The target is a bacterial polymerase beta nucleotidyltransferase domain-containing protein.

Target sequence: MIEKRFLKENKIDKEAKARLTEIITNYLLEREDIIFAYLHGSFMEDNGFRDIDIALFMKEPVEELKTESDLSCDLREKTGYPVEVRIINRASVAFQMAILRKGSVLLSRSEDMRTDFIEKVGRKYREYVHFRNIVMSV

Starting nanobody sequence, numbered sequentially along the chain: EVQLVESGGGLVQPGGSLRLSCAASGFTIRDYWMSWVRQAPGKGLEWIGRILIIDLVIYNPSLKSLVTISRDNSKNTLYLQMNSLRAEDTATYYCARLSRKNMEMDYWGQGTTVTVSS

The predicted pose of the binder on its target:
């Protein structure tokens, strides 16, 4: 992906952001293998943004780099802004936790699966922090 | 048990203002797209606007200057502020939740009636 510091900062009003969010959500809903998705990053903030950040949890993710690239390109065409799609099924627990703390749900085909993911990430994140602290202590 | 209960309707004079409330229970309002819809007597449903999960709003262009949609997540309540009311704004006003699965309205309130008359 392009270095964010070289991307143009965009400022658009709330109605335009709402329409972009609707465009993104409707596009992602066409894929039944997307179980849930989050919007995150600076697009959600009142300030300007350089790209639109999307996190996906998929049923059976295959060829993740190609899928991320294809969806990012498609959404850039549909929205007119840089879009960064990330599949989070196997992302680092730190990244998964950041999405859950600061992101917003765009769509969910299964709240049971989303709830299970939230619980698993929370448990793994506490284990990660605990393990890191033990390693740093010894 | 998802429930939506609208309130704040009543009789109002032309030119007046009114704020409708939609109290939600059985779900967290911040996690869903929500809509306001109205139905004038003898007419079809008219979409007013939709508030998204990050508090961004899309309005019906013909009503945009007359209405404001907001919500208070701490009260689990959606609001519709209406200004400069006219006789043609007489209607039953409904709030609705949009399904995250397909973005169709899956739960509706019973509505609150607004009558604009001198």
């Amino acid at each position: 992906m392009i270095e964010k510091r070289f991307l143009k900062e965009n400022k658009i009003d709330k109605e335009a952001k709402a329409r972009l969010t609707e465009i993104i959500t409707n596009y992602l809903l066409e894929r039944e293998d997307i179980i849930f998705a989050y919007l995150h990053g600076s697009f959600m903030e009142d300030n300007g943004f350089r790209d639109i950040d999307i996190a996906l949890f998929m049923k059976e993710p295959v060829e993740e780099l190609k899928t991320e690239s294809d969806l990012s390109c498609d959404l850039r065409e549909k929205t007119g802004y840089p879009v960064e799609v990330r599949i989070i099924n196997r992302a680092s627990v730190a990244f998964q936790m950041a999405i859950l703390r600061k992101g917003s749900v765009l769509l969910s085909r299964s709240e049971d699966m989303r709830t299970d993911f939230i619980e698993k990430v929370g448990r793994k994140y506490r284990e990660y922090v605990h393990f890191r602290n033990i390693v740093m202590s010894v | 048990e998802v429930q939506l209960v609208e309130s704040g309707g009543g009789l109002v004079q032309p030119g007046g203002s009114l704020r409708l409330s939609c109290a939600a229970s059985g779900f967290t309002i911040r996690d869903y797209w929500m809509s306001w819809v109205r139905q004038a007597p003898g007419k079809g449903l008219e979409w007013i606007g939709r508030i998204l999960i990050i508090d961004l709003v899309i309005y019906n262009p013909s009503l945009k200057s007359l209405v404001t949609i907001s919500r208070d997540n701490s009260k689990n309540t959606l609001y519709l502020q209406m200004n400069s009311l006219r006789a043609e704004d007489t209607a039953t006003y409904y709030c609705a939740r949009l399904s995250r699965k397909n973005m169709e309205m899956d739960y509706w309130g019973q509505g609150t009636t607004v009558t604009v008359s001198s």

All structures and binding outcomes described here are computed predictions, not measurements.

The first trial, R50Y, gives a predicted loss in affinity against the starting design. Neither arginine nor tyrosine at this CDR2 position lets the binder settle reliably on the target, so no contacts explain the loss. The starting design remains the running best.

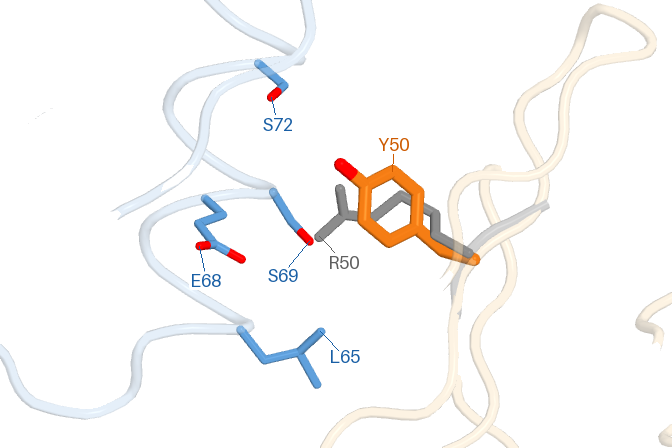
R50Y near target Leu65, Glu68 and Ser72, with the old side chain gray, the new one orange and target residues blue. Throughout, dashed lines are the polar contacts of just the one model drawn; a bond that most other predictions lack is treated as absent in the text.

The L56D+R100Y variant, modelled with the target, is seemingly a weaker binder. It adds an acid to CDR2 and trades a charge for an aromatic ring in CDR3, but its placement stays uncertain. Neither change is kept.

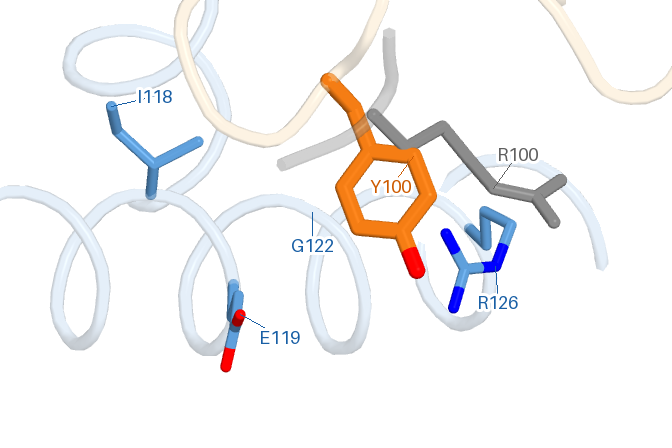
R100Y near target Ile118, Glu119 and Arg126, with the old binder laid onto the new pose.

With R100L, the predicted complex is likely far tighter than with the running best. The binder now takes a definite position: its Leu100 rests against target Leu107 and Ser108 and forms a backbone-to-backbone hydrogen bond with Ser108. A nonpolar side chain probably suits this strand better than charged arginine, letting the backbones pair. This becomes the running best.

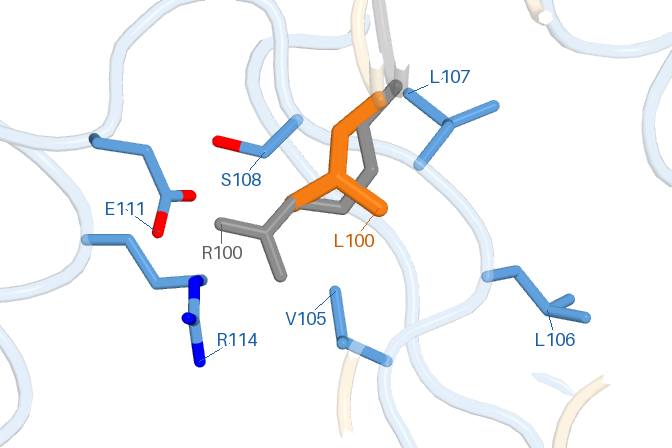
R100L beside target Val105, Leu106, Leu107 and Ser108.

The L52K+I53Y changes seem to hurt predicted binding badly. In the running best, binder Leu52 lies against target Ala18 and Thr21, while binder Ile53 meets target Thr21, Leu39 and Ser104. The variant has no dependable placement. A charge or a bulky ring could each disrupt this packing, and the trial cannot separate them.

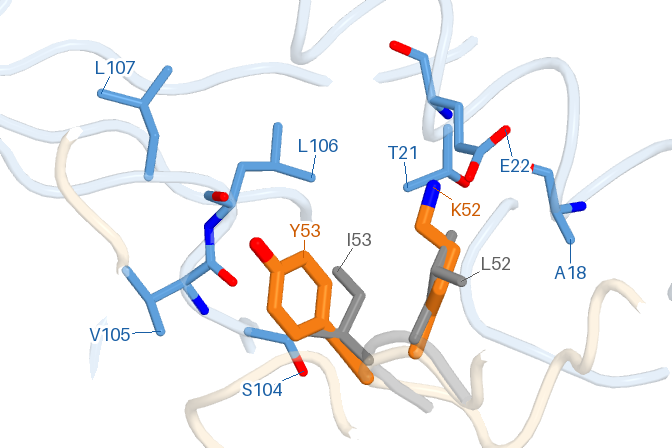
L52K+I53Y laid onto the earlier pose, near target Ala18, Thr21 and Ser104.

Modelled next is I54F+L100V, which appears to impair binding severely. Binder Ile54 previously touches target Met44, and binder Leu100 holds the target strand at Leu107 and Ser108; afterwards the binding position is unresolved. Both replacements are hydrophobic, so size or shape is the likely problem at one or both sites.

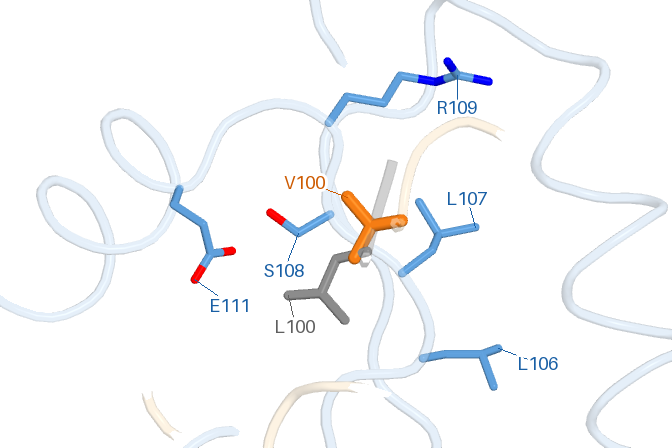
L100V beside target Leu106, Leu107 and Ser108.

Variant R50Y+N102D shows a large predicted loss in affinity. It gives up the salt bridge from binder Arg50 to target Glu22, whereas binder Asn102 only grazes target Leu29, and no clear arrangement remains. The missing bridge is the more obvious suspect, though the new acid may contribute.

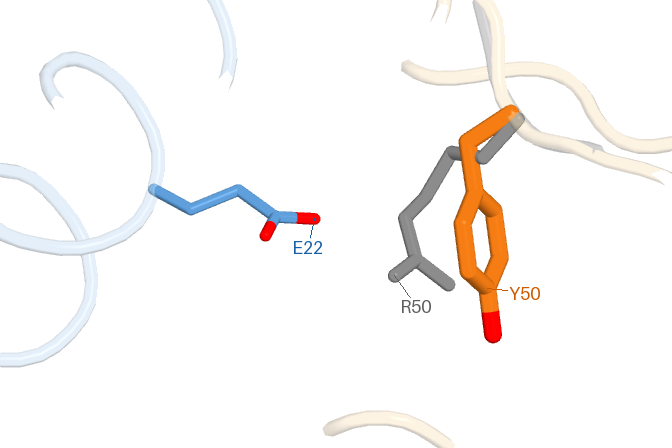
R50Y laid onto the earlier pose, beside target Glu22.

The L52S+N102V variant is, as modelled, a much weaker binder. It cannot be placed with confidence. Small, polar serine probably fails to cover target Ala18 and Thr21 as binder Leu52 does, although valine at binder position 102, near target Leu29, may share the blame.

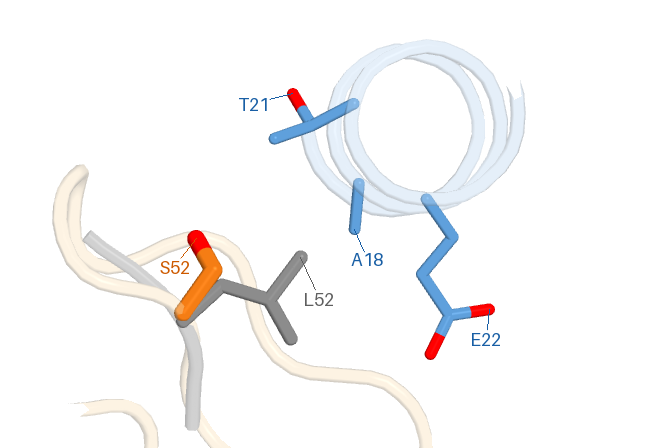
L52S laid onto the earlier pose, near target Ala18, Thr21 and Glu22.

The predicted complex bearing L56F is about as tight as with the running best. Binder Phe56 keeps leucine's contacts with target Lys14, Lys17 and Ala18 and also reaches Phe43. Elsewhere, binder Trp33 gains contact with target Thr21 as binder Ile53 loses it, and binder Ile58 picks up target Arg19. The site seems to accept a larger nonpolar group without rewarding it, so leucine stays.

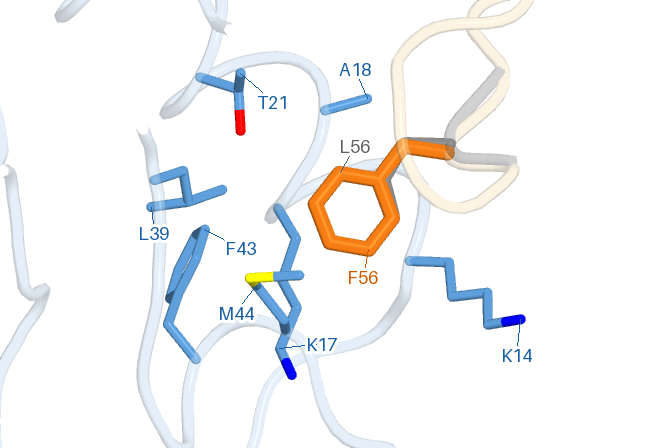
L56F among target Lys14, Lys17, Ala18 and Phe43.

The I58S change seems to help predicted binding. Binder Ile58 leans on target Ala18 and Glu22, whereas serine hydrogen-bonds to Glu22, and a hydroxyl is plausibly the better neighbour for that carboxylate. Binder Leu52 also gains contact with target Glu22, and framework Lys64 with target Glu15. I58S joins R100L in the running best.

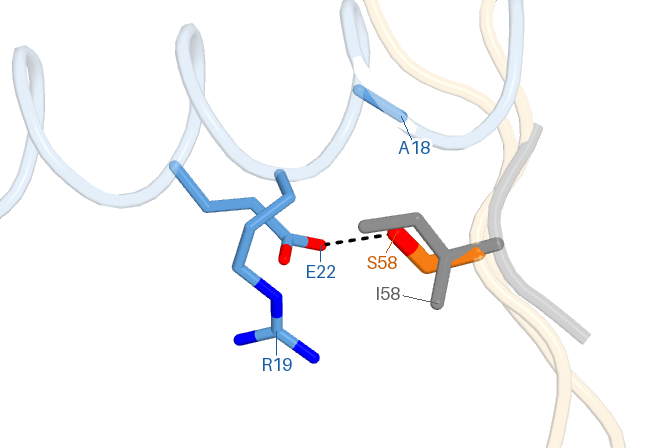
I58S beside target Ala18, Arg19 and Glu22.

When R50Q+L56D is modelled, it appears to impair binding greatly. Neutral glutamine cannot reproduce the salt bridge to target Glu22, and aspartate removes the nonpolar surface facing target Lys14, Lys17 and Ala18. The binder loses its defined position, so any attraction between the new acid and those lysines seems insufficient to rescue the pair.

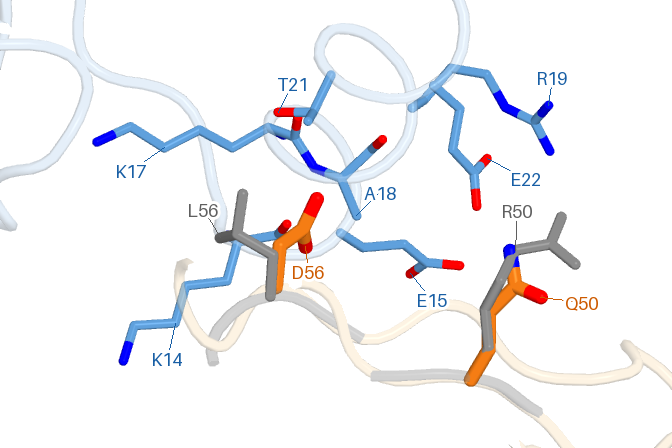
R50Q+L56D laid onto the earlier pose, near target Lys14, Lys17, Ala18 and Glu22.

Variant L100D brings a steep drop in predicted affinity. Binder Leu100 both touches target Ser108 and bonds to its backbone, but with aspartate no reliable complex emerges. Aspartate has the same backbone groups, which suggests that the pairing depends on a suitable nonpolar side chain to hold it in place.

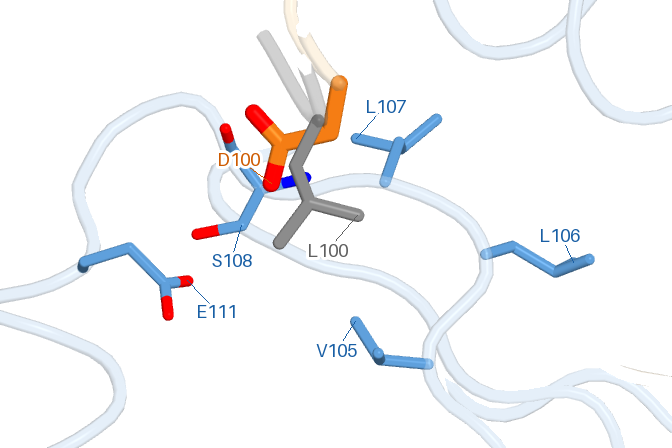
L100D laid onto the earlier pose, near target Leu107, Ser108 and Glu111.

The I53V variant, modelled in complex, is seemingly little different as a binder. The shorter side chain keeps target Ser104 and Leu106 but no longer reaches Leu39, while binder Leu100 regains target Leu107. Trimming one carbon seems tolerable here, but the running best retains Ile53.

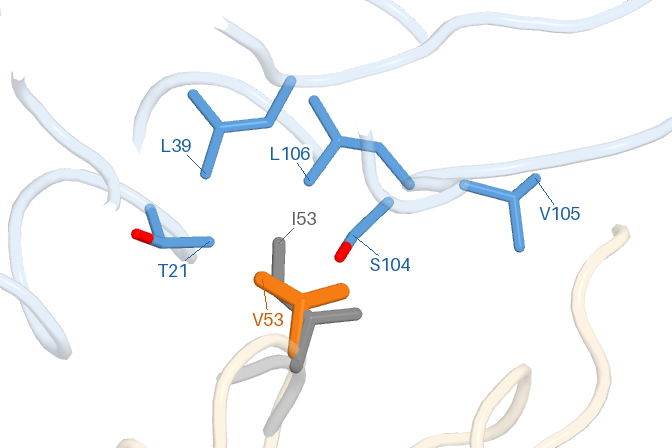
I53V near target Leu39, Ser104 and Leu106.

With L52W, the computed complex is likely far looser than with the running best. Binder Leu52 sits on target Ala18, Thr21 and Glu22; tryptophan keeps Thr21 but turns toward Leu39 and Leu106. Binder Ile53 loses target Leu39 and binder Met103 loses target Leu107, although binder Leu100 gains target Val105 and Leu107. The large ring probably crowds its neighbour while giving up leucine's fit against the helix.

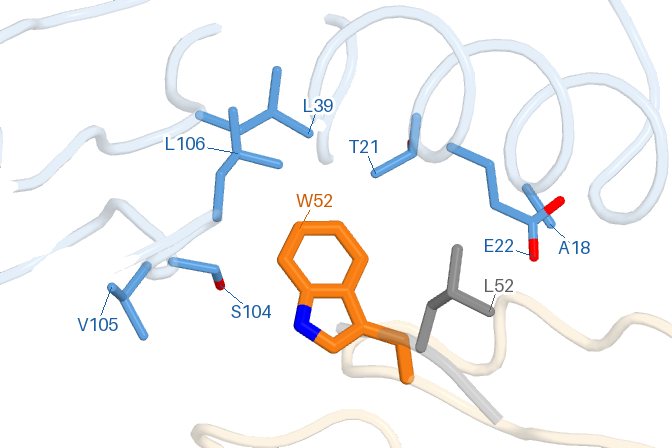
L52W among target Ala18, Thr21, Glu22, Leu39 and Leu106.

The L56K change seems to hurt predicted binding sharply. Binder Leu56 nestles against target Lys14, Lys17 and Ala18, and the lysine variant finds no settled position. Like-charge repulsion is a plausible cause, together with poorer nonpolar packing along the hydrocarbon stems of the target lysines.

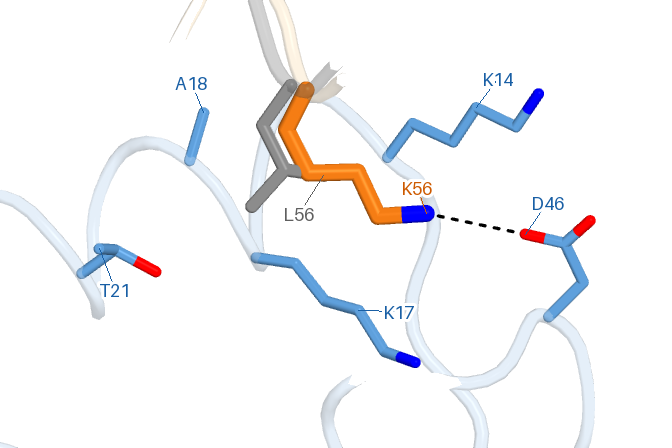
L56K laid onto the earlier pose, near target Lys14, Lys17 and Ala18.

Modelled in this trial is K101A+M103L, and it appears to enhance binding. Binder Ala101 keeps lysine's backbone hydrogen bond with target Ser108. Binder Leu103 retains methionine's contact with target Thr25 but exchanges Leu107 for Leu29. Binder Leu100 regains target Leu107, while binder Lys64 loses its packing against target Glu15. CDR3 may now fit better between helix and strand, though neither change can be credited alone. Both enter the running best.

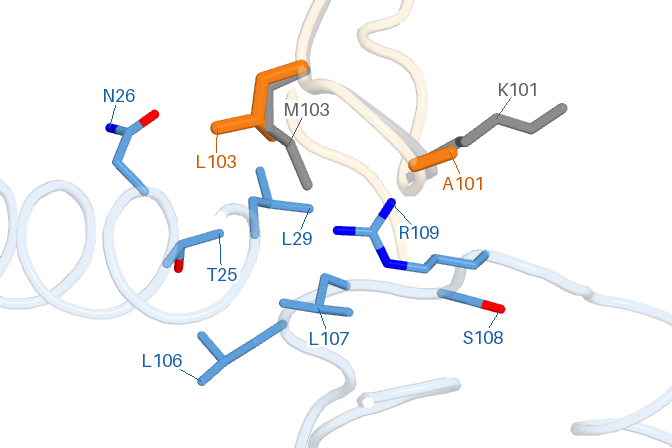
K101A+M103L near target Thr25, Leu29, Leu107 and Ser108.

Variant R50Y, made on this new background, gives a large predicted loss in affinity. Binder Tyr50 still touches target Glu22 and hydrogen-bonds to it, but the salt bridge is gone, as is binder Leu52's contact with that glutamate. With the change isolated in a defined complex, the likely lesson is that a neutral hydrogen bond cannot replace arginine's charge pairing.

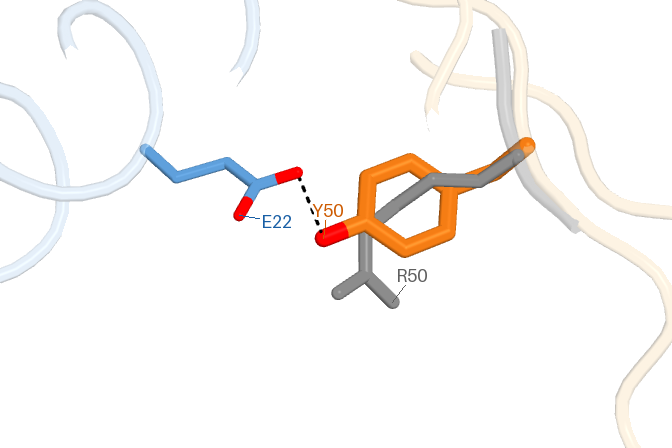
R50Y beside target Glu22.

The complex bearing I53Y is predicted to be much looser than with the running best. Binder Tyr53 keeps isoleucine's contacts with target Thr21, Leu39, Ser104 and Leu106, adds Met44 and hydrogen-bonds to Thr21, while binder Leu52 loses target Glu22. These contacts do not readily explain so large a loss; the ring may strain the fit of CDR2.

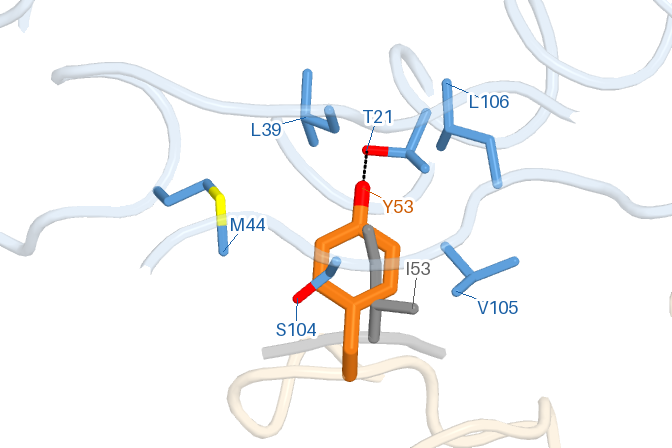
I53Y among target Thr21, Leu39, Met44, Ser104 and Leu106.

The best design overall carries I58S+R100L+K101A+M103L. It has a confidently modelled interface and is predicted to bind far better than the starting design.

Final sequence: EVQLVESGGGLVQPGGSLRLSCAASGFTIRDYWMSWVRQAPGKGLEWIGRILIIDLVSYNPSLKSLVTISRDNSKNTLYLQMNSLRAEDTATYYCARLSLANLEMDYWGQGTTVTVSS

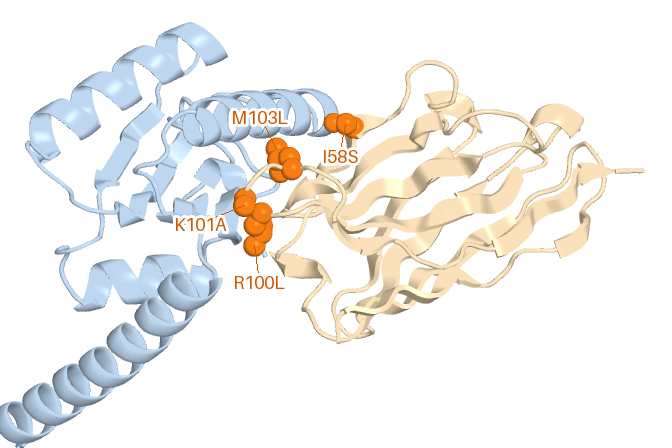
The final complex, with the target pale blue, the binder pale orange and the side chains changed from the start as orange spheres.

The predictions favor a binder that spans the target helix from Lys14 to Leu29 and the strand from Ser104 to Ser108. On the strand side, they favor leucine at binder position 100, the change that first yields a defined complex, with the backbones of positions 100 and 101 bonded to target Ser108. Binder Ala101 and Leu103 are favored as a pair.

In CDR2, the predictions favor moderately sized nonpolar side chains: leucine at 52, isoleucine or valine at 53, and leucine or phenylalanine at 56. Target Glu22 is best served by polar partners, a salt bridge from binder Arg50 and a hydrogen bond from binder Ser58. The final interface also sets binder Asp31 against target Val105, Trp33 against the target helix, Ile54 against target Met44 and Lys64 in a salt bridge with target Glu15, though none of these is tested alone.

The predictions disfavor replacing binder Arg50 with a neutral residue, large rings at 52 or 53, and charges at 56 or 100. Extra contacts alone are a poor guide here, since the aromatic replacements that reach further across the target bring no gain in predicted affinity.